# Fitting a helical minibinder to a chemosensory protein

How can a binder cover a surface that mixes oily side chains with charged and polar ones? Burying nonpolar atoms is generally favorable, but polar groups taken out of water need new partners. That is the problem posed by this largely helical site on a chemosensory protein from Neoptera.

Target sequence: MSRLVVTESIPDALTNKCSKCSDKQKEGTKEVIHFLYQKKPEEWKLLQGKFDPENTYYENYKDELKQL

Starting binder, 82 residues: PEELIKKFERLLEILRSKKEKYRDPEIQRKIEAQEDIIENMLEEAKENEGSPEVMSILRLLHRIFSRIVPEMIEDWYNKKNN

The predicted pose of the binder on its target:
Amino acid sequence: MSRLVVTESIPDALTNKCSKCSDKQKEGTKEVIHFLYQKKPEEWKLLQGKFDPENTYYENYKDELKQL
Amino acid sequence: PEELIKKFERLLEILRSKKEKYRDPEIQRKIEAQEDIIENMLEEAKENEGSPEVMSILRLLHRIFSRIVPEMIEDWYNKKNN
């Protein structure tokens, strides 16, 4: 029937604030995504282009990103 | 498909080694969160060997995580020791 799968959780984290994630998965995925955004622009572009082509990530997390 | 499964298993070994190296409970908890995510990807690969689309996504995710997670762990350690 299924567990939440990572191939759904990563896109959900980018586009929908990880609504399908557990609290632990929210923290783990957010750390990876923010690290990519801040330090790995080429890998970030690959992930964004694949899973968030409309670039909704910034709108979802902009308050957190402005505090960095 | 068996190569990707072995790659995820090897990534988990690296994380477990980092967990033994860095004994800080907070860092260990953060590593364990990444292990859980990677273990779920490993199980997804085993269950979806016949799906080129799922395997393609998992291959991309492995490439990203294998480069990113070790760097994140070192960054967490360096931040705590400064």
């Amino acid at each position: 029937m299924s567990r939440l799968v990572v191939t759904e959780s990563i896109p959900d984290a980018l586009t929908n604030k990880c609504s399908k994630c557990s609290d632990k998965q929210k923290e783990g995925t957010k750390e990876v995504i923010h690290f990519l955004y801040q330090k790995k622009p080429e890998e970030w572009k690959l992930l964004q282009g694949k899973f968030d082509p409309e670039n909704t990530y910034y709108e979802n997390y902009k308050d957190e990103l402005k505090q960095l | 498909p068996e190569e990707l499964i072995k790659k995820f298993e090897r990534l988990l070994e690296i994380l477990r080694s980092k967990k033994e190296k860095y004994r800080d409970p907070e860092i260990q908890r953060k590593i364990e969160a990444q292990e859980d995510i990677i273990e779920n990807m490993l199980e997804e690969a085993k269950e979806n060997e016949g799906s080129p689309e799922v395997m393609s996504i998992l291959r991309l995710l492995h490439r990203i995580f294998s480069r990113i997670v070790p760097e994140m762990i070192e960054d967490w350690y360096n931040k705590k020791n400064n």

All structures and outcomes here are computed from models of the binding interface, and none is measured. Each trial alters the parent, meaning the best design so far, and replacements carry forward only if they improve on it.

## Trial 1: I to G at position 64

Binder I64, on helix 3, rests against target L36 and L47. Suppose G took its place. Would the design become a poorer binder?

Prediction: Yes, a poorer one. G64 makes no lasting target contact, and binder E44 and I68 also lose some contact. Removing the side chain probably leaves a nonpolar patch uncovered.

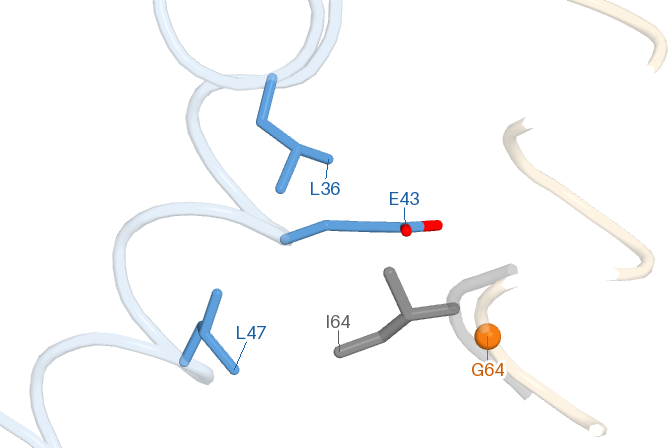
I to G at binder position 64, with the old side chain gray, the new residue orange, and target L36, E43 and L47 blue. In every panel, a dashed line is a polar contact in that particular model; only those that persist from model to model count as bonds in the text.

## Trial 2: F to N at position 65

Binder F65, on helix 3, lies against target V32. Would N here help or hurt the interaction?

Prediction: Hurt. N65 cannot be placed reliably, but a small polar amide is plausibly a poor partner for valine.

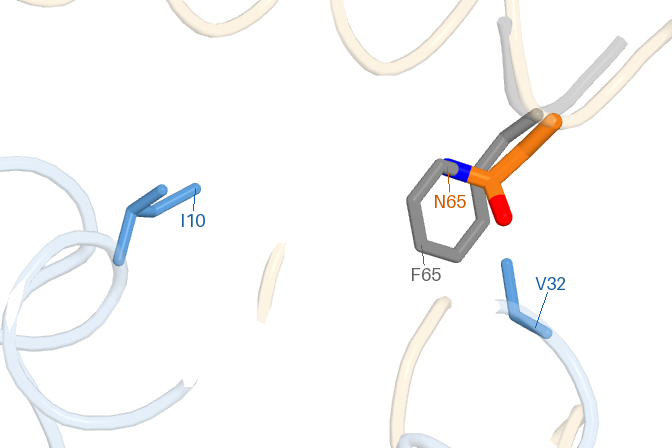
F to N at binder position 65, with target I10 and V32.

## Trial 3: N to S at position 40, L to G at position 61

Binder N40, on helix 2, grazes target R3, V6 and Q25, while L61, on helix 3, meets target I10. Can you tell whether S40 and G61 damage the interface?

Prediction: Yes, binding likely suffers. Neither new residue has a dependable modelled position. Losing the leucine's nonpolar bulk is a possible cause, though the two effects cannot be separated.

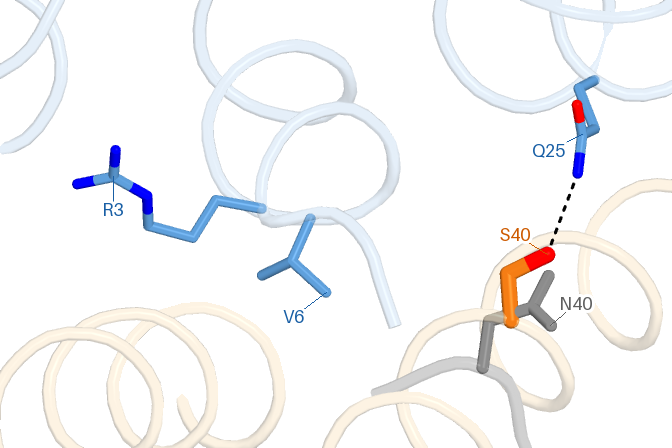
N to S at binder position 40, with target R3, V6 and Q25.

## Trial 4: N to F at position 40, L to V at position 61

Binder N40 again skims target R3, V6 and Q25, and L61 touches target I10. Would you expect F40 and V61 to help the binder engage?

Prediction: No, they should hinder engagement. F40 reaches target S9, V61 keeps target I10, and packing around target V6 increases. However, binder E44 loses its hydrogen bonds and packing with target T7, which may outweigh those gains.

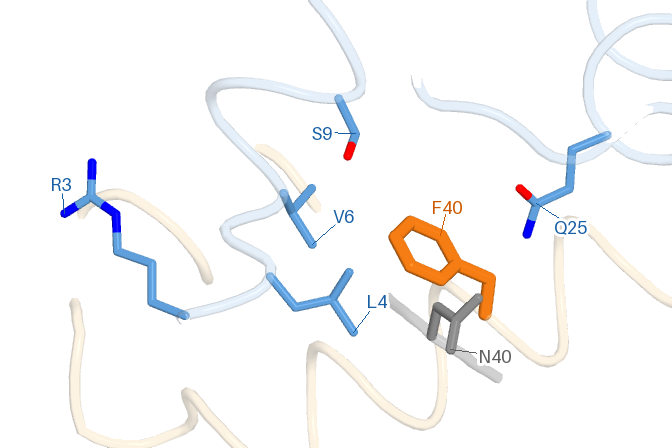
N to F at binder position 40, with target R3, L4, V6, S9 and Q25.

## Trial 5: F to L at position 65

The ring of binder F65 contacts target V32. Would you label L here a gain, a loss or neutral for binding?

Prediction: Neutral, so the parent stays. L65 still meets target V32, and binder R29 gains a salt bridge to target E27. Given the result with N, this position seems to need nonpolar bulk but not necessarily a ring.

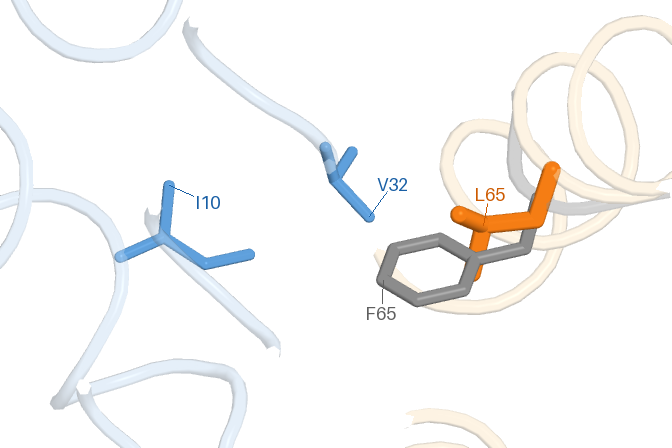
F to L at binder position 65, with target I10 and V32.

## Trial 6: E to K at position 43

Binder E43, on helix 2, only brushes target R3. Is binding gained or reduced with K?

Prediction: Reduced. K43 finds no steady partner, binder E47 loses its salt bridge to target R3, and binder E44 loses part of its hold on target T7. A positive charge near the arginine may unsettle this region.

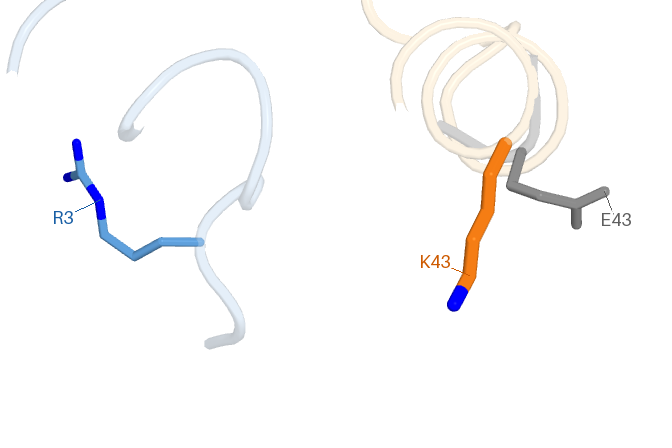
E to K at binder position 43, with target R3.

## Trial 7: Q to Y at position 34, I to E at position 68

Binder Q34, on helix 2, hydrogen-bonds to the backbone of target G28. Binder I68, on helix 3, nestles among target F35, L36 and K40. Suppose Y34 and E68 were present. Would this be a poorer binder?

Prediction: Yes, a far poorer one. The new contacts are uncertain. A carboxylate among nonpolar residues could be costly, as could a bulky ring against the target backbone.

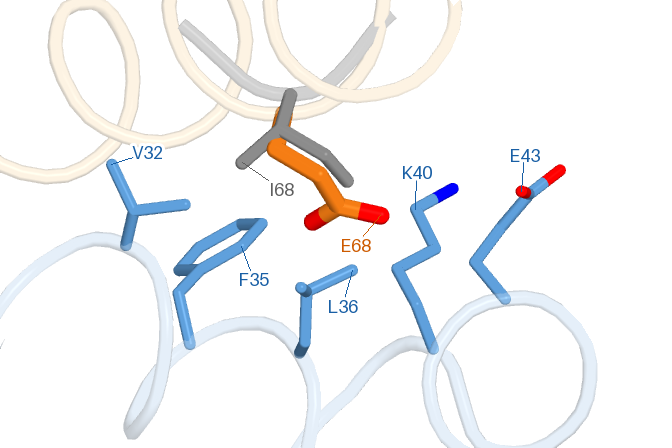
I to E at binder position 68, laid onto the parent's pose, with target V32, F35, L36, K40 and E43.

## Trial 8: A to K at position 33

Binder A33, on helix 2, sits against target K24. Would K here help or hurt the interaction?

Prediction: Hurt. The model leaves the placement of K33 unresolved, so crowding or repulsion between the lysines is only a possible explanation.

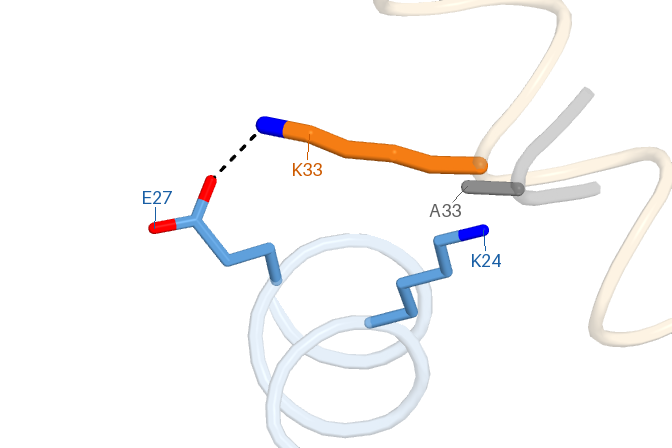
A to K at binder position 33, with target K24 and E27.

## Trial 9: E to K at position 47, E to W at position 71

Binder E47, on helix 2, forms a salt bridge with target R3. Binder E71, on helix 3, forms another with target K40 and touches target F35. Can you tell whether K47 and W71 damage the interface?

Prediction: Yes, binding likely suffers greatly. Neither residue is placed with confidence. Both replacements remove an acidic partner for a basic target residue, so either or both could be responsible.

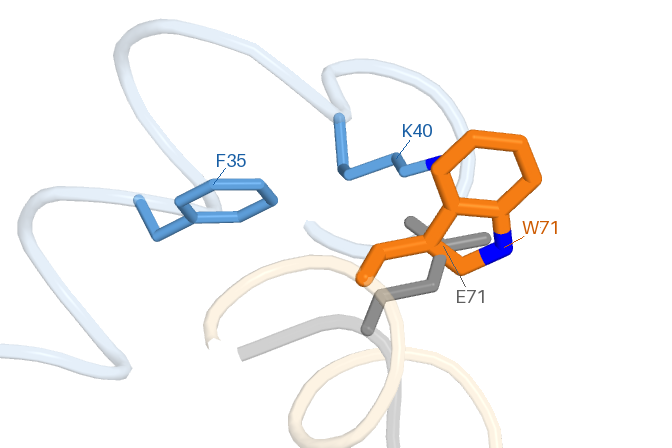
E to W at binder position 71, with target F35 and K40.

## Trial 10: L to F at position 58, W to E at position 76

On binder helix 3, L58 leans on target T7 and W76 lightly touches target E31. Would you expect F58 and E76 to help engagement?

Prediction: No, they should hinder it. The modelled arrangement is too uncertain to show why. F58 might crowd target T7, or E76 might repel target E31.

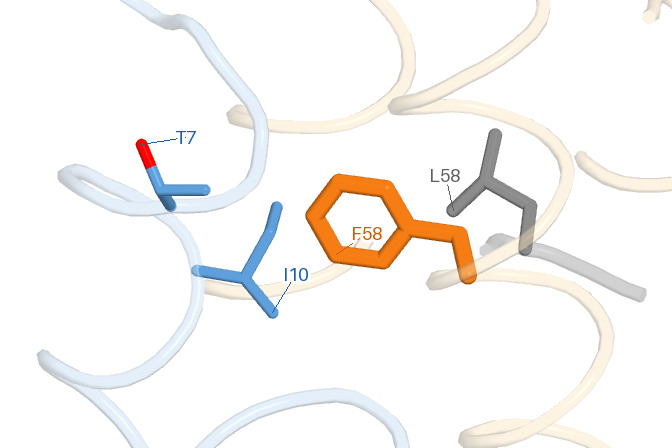
L to F at binder position 58, with target T7 and I10.

## Trial 11: R to Y at position 63

Binder R63, on helix 3, makes only glancing contact with target L46. Is Y here a gain, a loss or neutral for binding?

Prediction: Neutral, and R63 stays. Y63 settles against target L46, but this added contact apparently brings little net benefit.

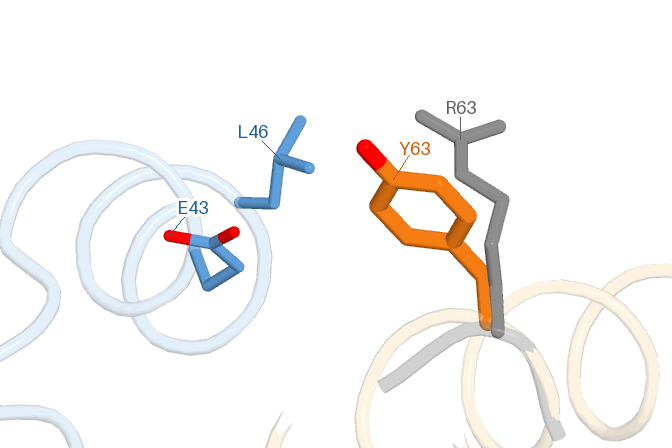
R to Y at binder position 63, with target E43 and L46.

## Trial 12: I to Q at position 57

Binder I57, on helix 3, contacts target T7 and F51. Is binding gained or reduced with Q?

Prediction: Gained, and Q57 joins the parent. It keeps both contacts, while binder L61 now also reaches target F51. The flexible glutamine may let its neighbor fit more closely, as no new hydrogen bond to the target appears.

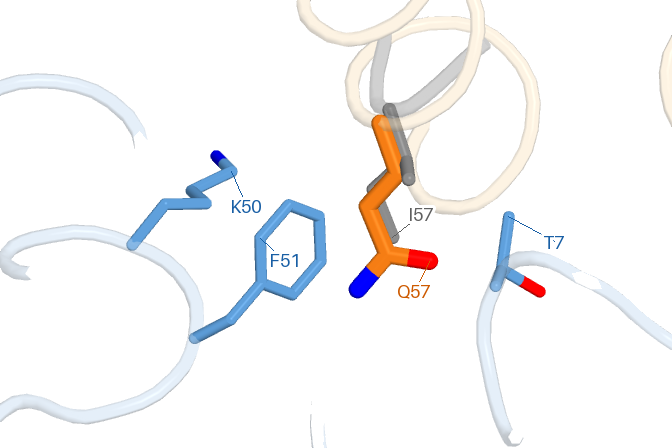
I to Q at binder position 57, with target T7, K50 and F51.

## Trial 13: N to Q at position 40, D to Y at position 75

Binder N40 grazes target R3, L4, V6 and Q25, while D75, on helix 3, forms a salt bridge with target K39. Suppose Q40 and Y75 were present. Would this be a poorer binder?

Prediction: No, a better one, and both carry forward. Q40 meets target V6 and hydrogen-bonds to target Q25, which loses its bond to binder D36. Y75 lies against target F35 and K39, and binder I68 reaches target E43. The longer amide and the aromatic surface may each contribute, but neither is tested alone.

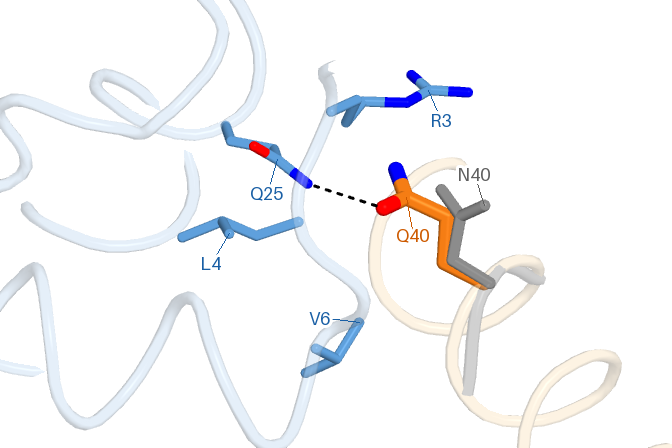
N to Q at binder position 40, with target R3, L4, V6 and Q25.

## Trial 14: Q to L at position 34, L to M at position 61

Binder Q34 hydrogen-bonds to the backbone of target G28, and L61 contacts target I10 and F51. Would L34 and M61 help or hurt the interaction?

Prediction: Hurt, by a wide margin. M61 keeps both partners and adds target L47, but L34 loses the hydrogen bond and only skims target V32. Binder I37 also leaves target V6. The missing bond is a plausible cause, though methionine may share the blame.

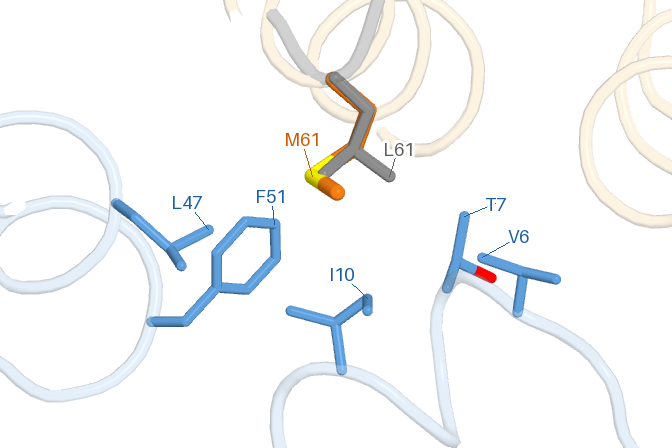
L to M at binder position 61, with target V6, T7, I10, L47 and F51.

## Trial 15: L to I at position 61

Binder L61 sits against target I10 and F51. Can you tell whether its isomer, I, damages the interface?

Prediction: Yes, binding likely suffers severely. I61 keeps both partners, yet binder E44 loses its hydrogen bonds to target T7, and target V6 trades contact with binder I37 for E44. Branching nearer the backbone may shift how the helices sit on the target. The V61 variant shows a similar loss at T7.

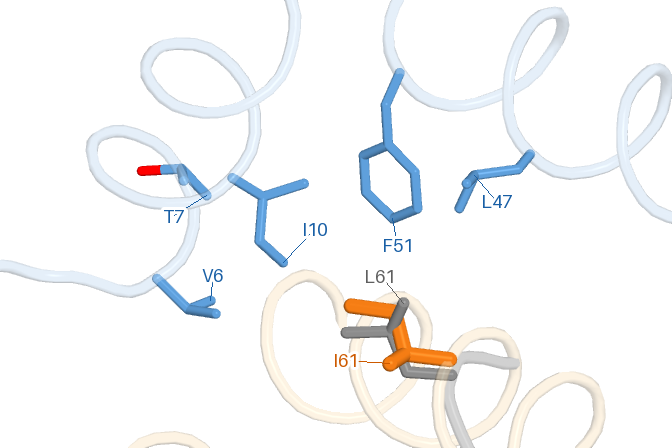
L to I at binder position 61, with target V6, T7, I10, L47 and F51.

## Trial 16: R to E at position 29, E to N at position 44

On binder helix 2, R29 forms a salt bridge with target E27. Binder E44 touches target V5 and T7, hydrogen-bonding to the V6 and T7 backbone and the T7 side chain. Would you expect E29 and N44 to help engagement?

Prediction: No, they should hinder it greatly. E29 has no stable partner, and N44 merely brushes target V6. Binder I37, M41 and Q57 lose contacts with target V6 or T7, despite gains around target K24 and Q25. Both the lost hydrogen bonds and the charge reversal could matter.

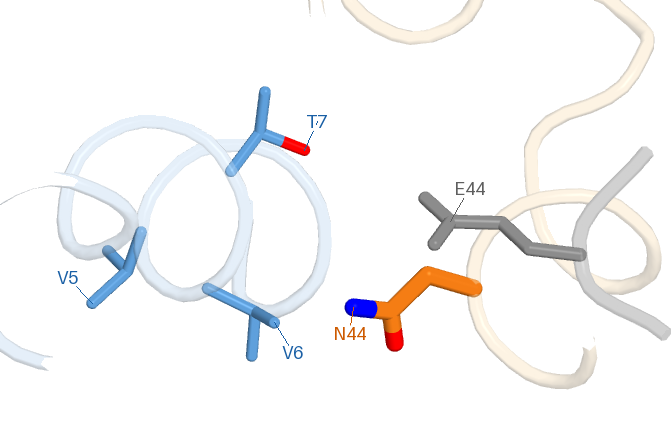
E to N at binder position 44, with target V5, V6 and T7.

## Trial 17: I to L at position 37

Binder I37, on helix 2, touches target V6 and G28. Would you label L here a gain, a loss or neutral for binding?

Prediction: Gain, and L37 enters the parent. It keeps only the target V6 contact, while binder I64 gains packing with target L46 and binder R67 with target E43. The local contacts do not explain the gain, which may reflect better seating of helix 3.

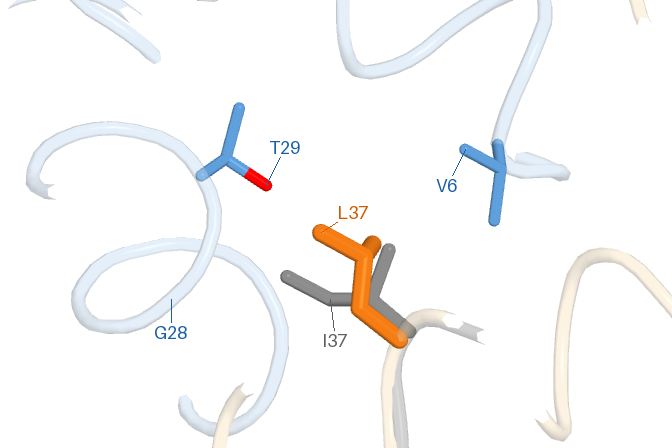
I to L at binder position 37, with target V6, G28 and T29.

## Trial 18: I to V at position 68

Binder I68 contacts target F35, L36, K40 and E43. Is binding gained or reduced with V?

Prediction: Greatly reduced. V68 keeps the other partners but misses target K40. Binder L60, R67 and W76 also lose contacts, although M72 gains contact with target E31. Together with the E68 variant, this suggests a need for nonpolar bulk with sufficient reach.

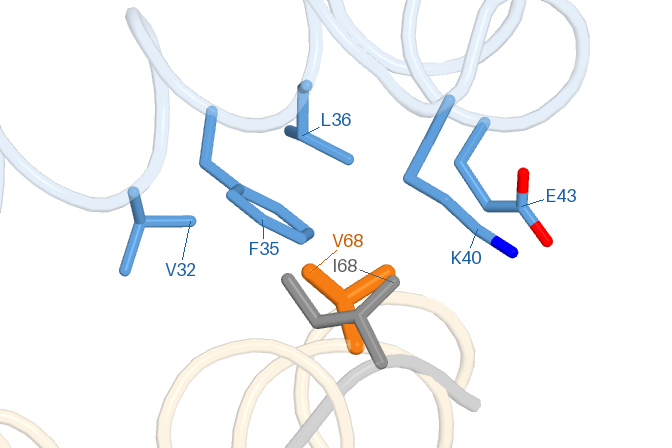
I to V at binder position 68, with target V32, F35, L36, K40 and E43.

## What this target wants from a binder

The best design comes from trial 17 and carries L37, Q40, Q57 and Y75. Its interface is confidently modelled, and it is predicted to be far better than the start.

Final sequence: PEELIKKFERLLEILRSKKEKYRDPEIQRKIEAQEDLIEQMLEEAKENEGSPEVMSQLRLLHRIFSRIVPEMIEYWYNKKNN

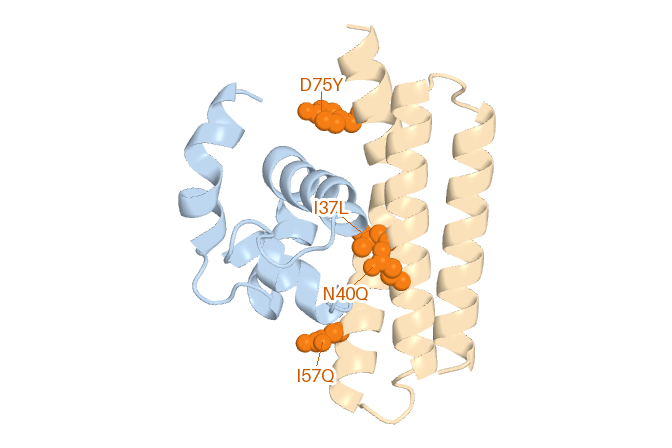
The final complex, with the target pale blue, the binder pale orange, and side chains that differ from the start as orange spheres.

On binder helix 3, the predictions favor a closely fitted nonpolar face: L61 against target I10 and F51, I64 against the target's leucines, F or L at 65 against target V32, and I68 beside target F35 and L36. Alongside that face, Q is preferred to I at 57.

On helix 2, they favor L37 against target V6 and polar side chains that reach the target backbone, with E44 at V6 and T7, and Q34 at G28. Binder Q40 and Y75 are favored as a pair. Complementary charges also appear useful, with binder R29 facing target E27, binder E71 facing target K40, and acidic residues near target R3. Binder positions 29, 34, 44, 47 and 71 are changed only in paired replacements, so their individual importance is inferred.

The predictions argue against glycine or polar residues at the center of the nonpolar face, and against lysine near the target's basic residues. Even conservative replacements call for care, since I at 61 and V at 68 each carry a large predicted cost.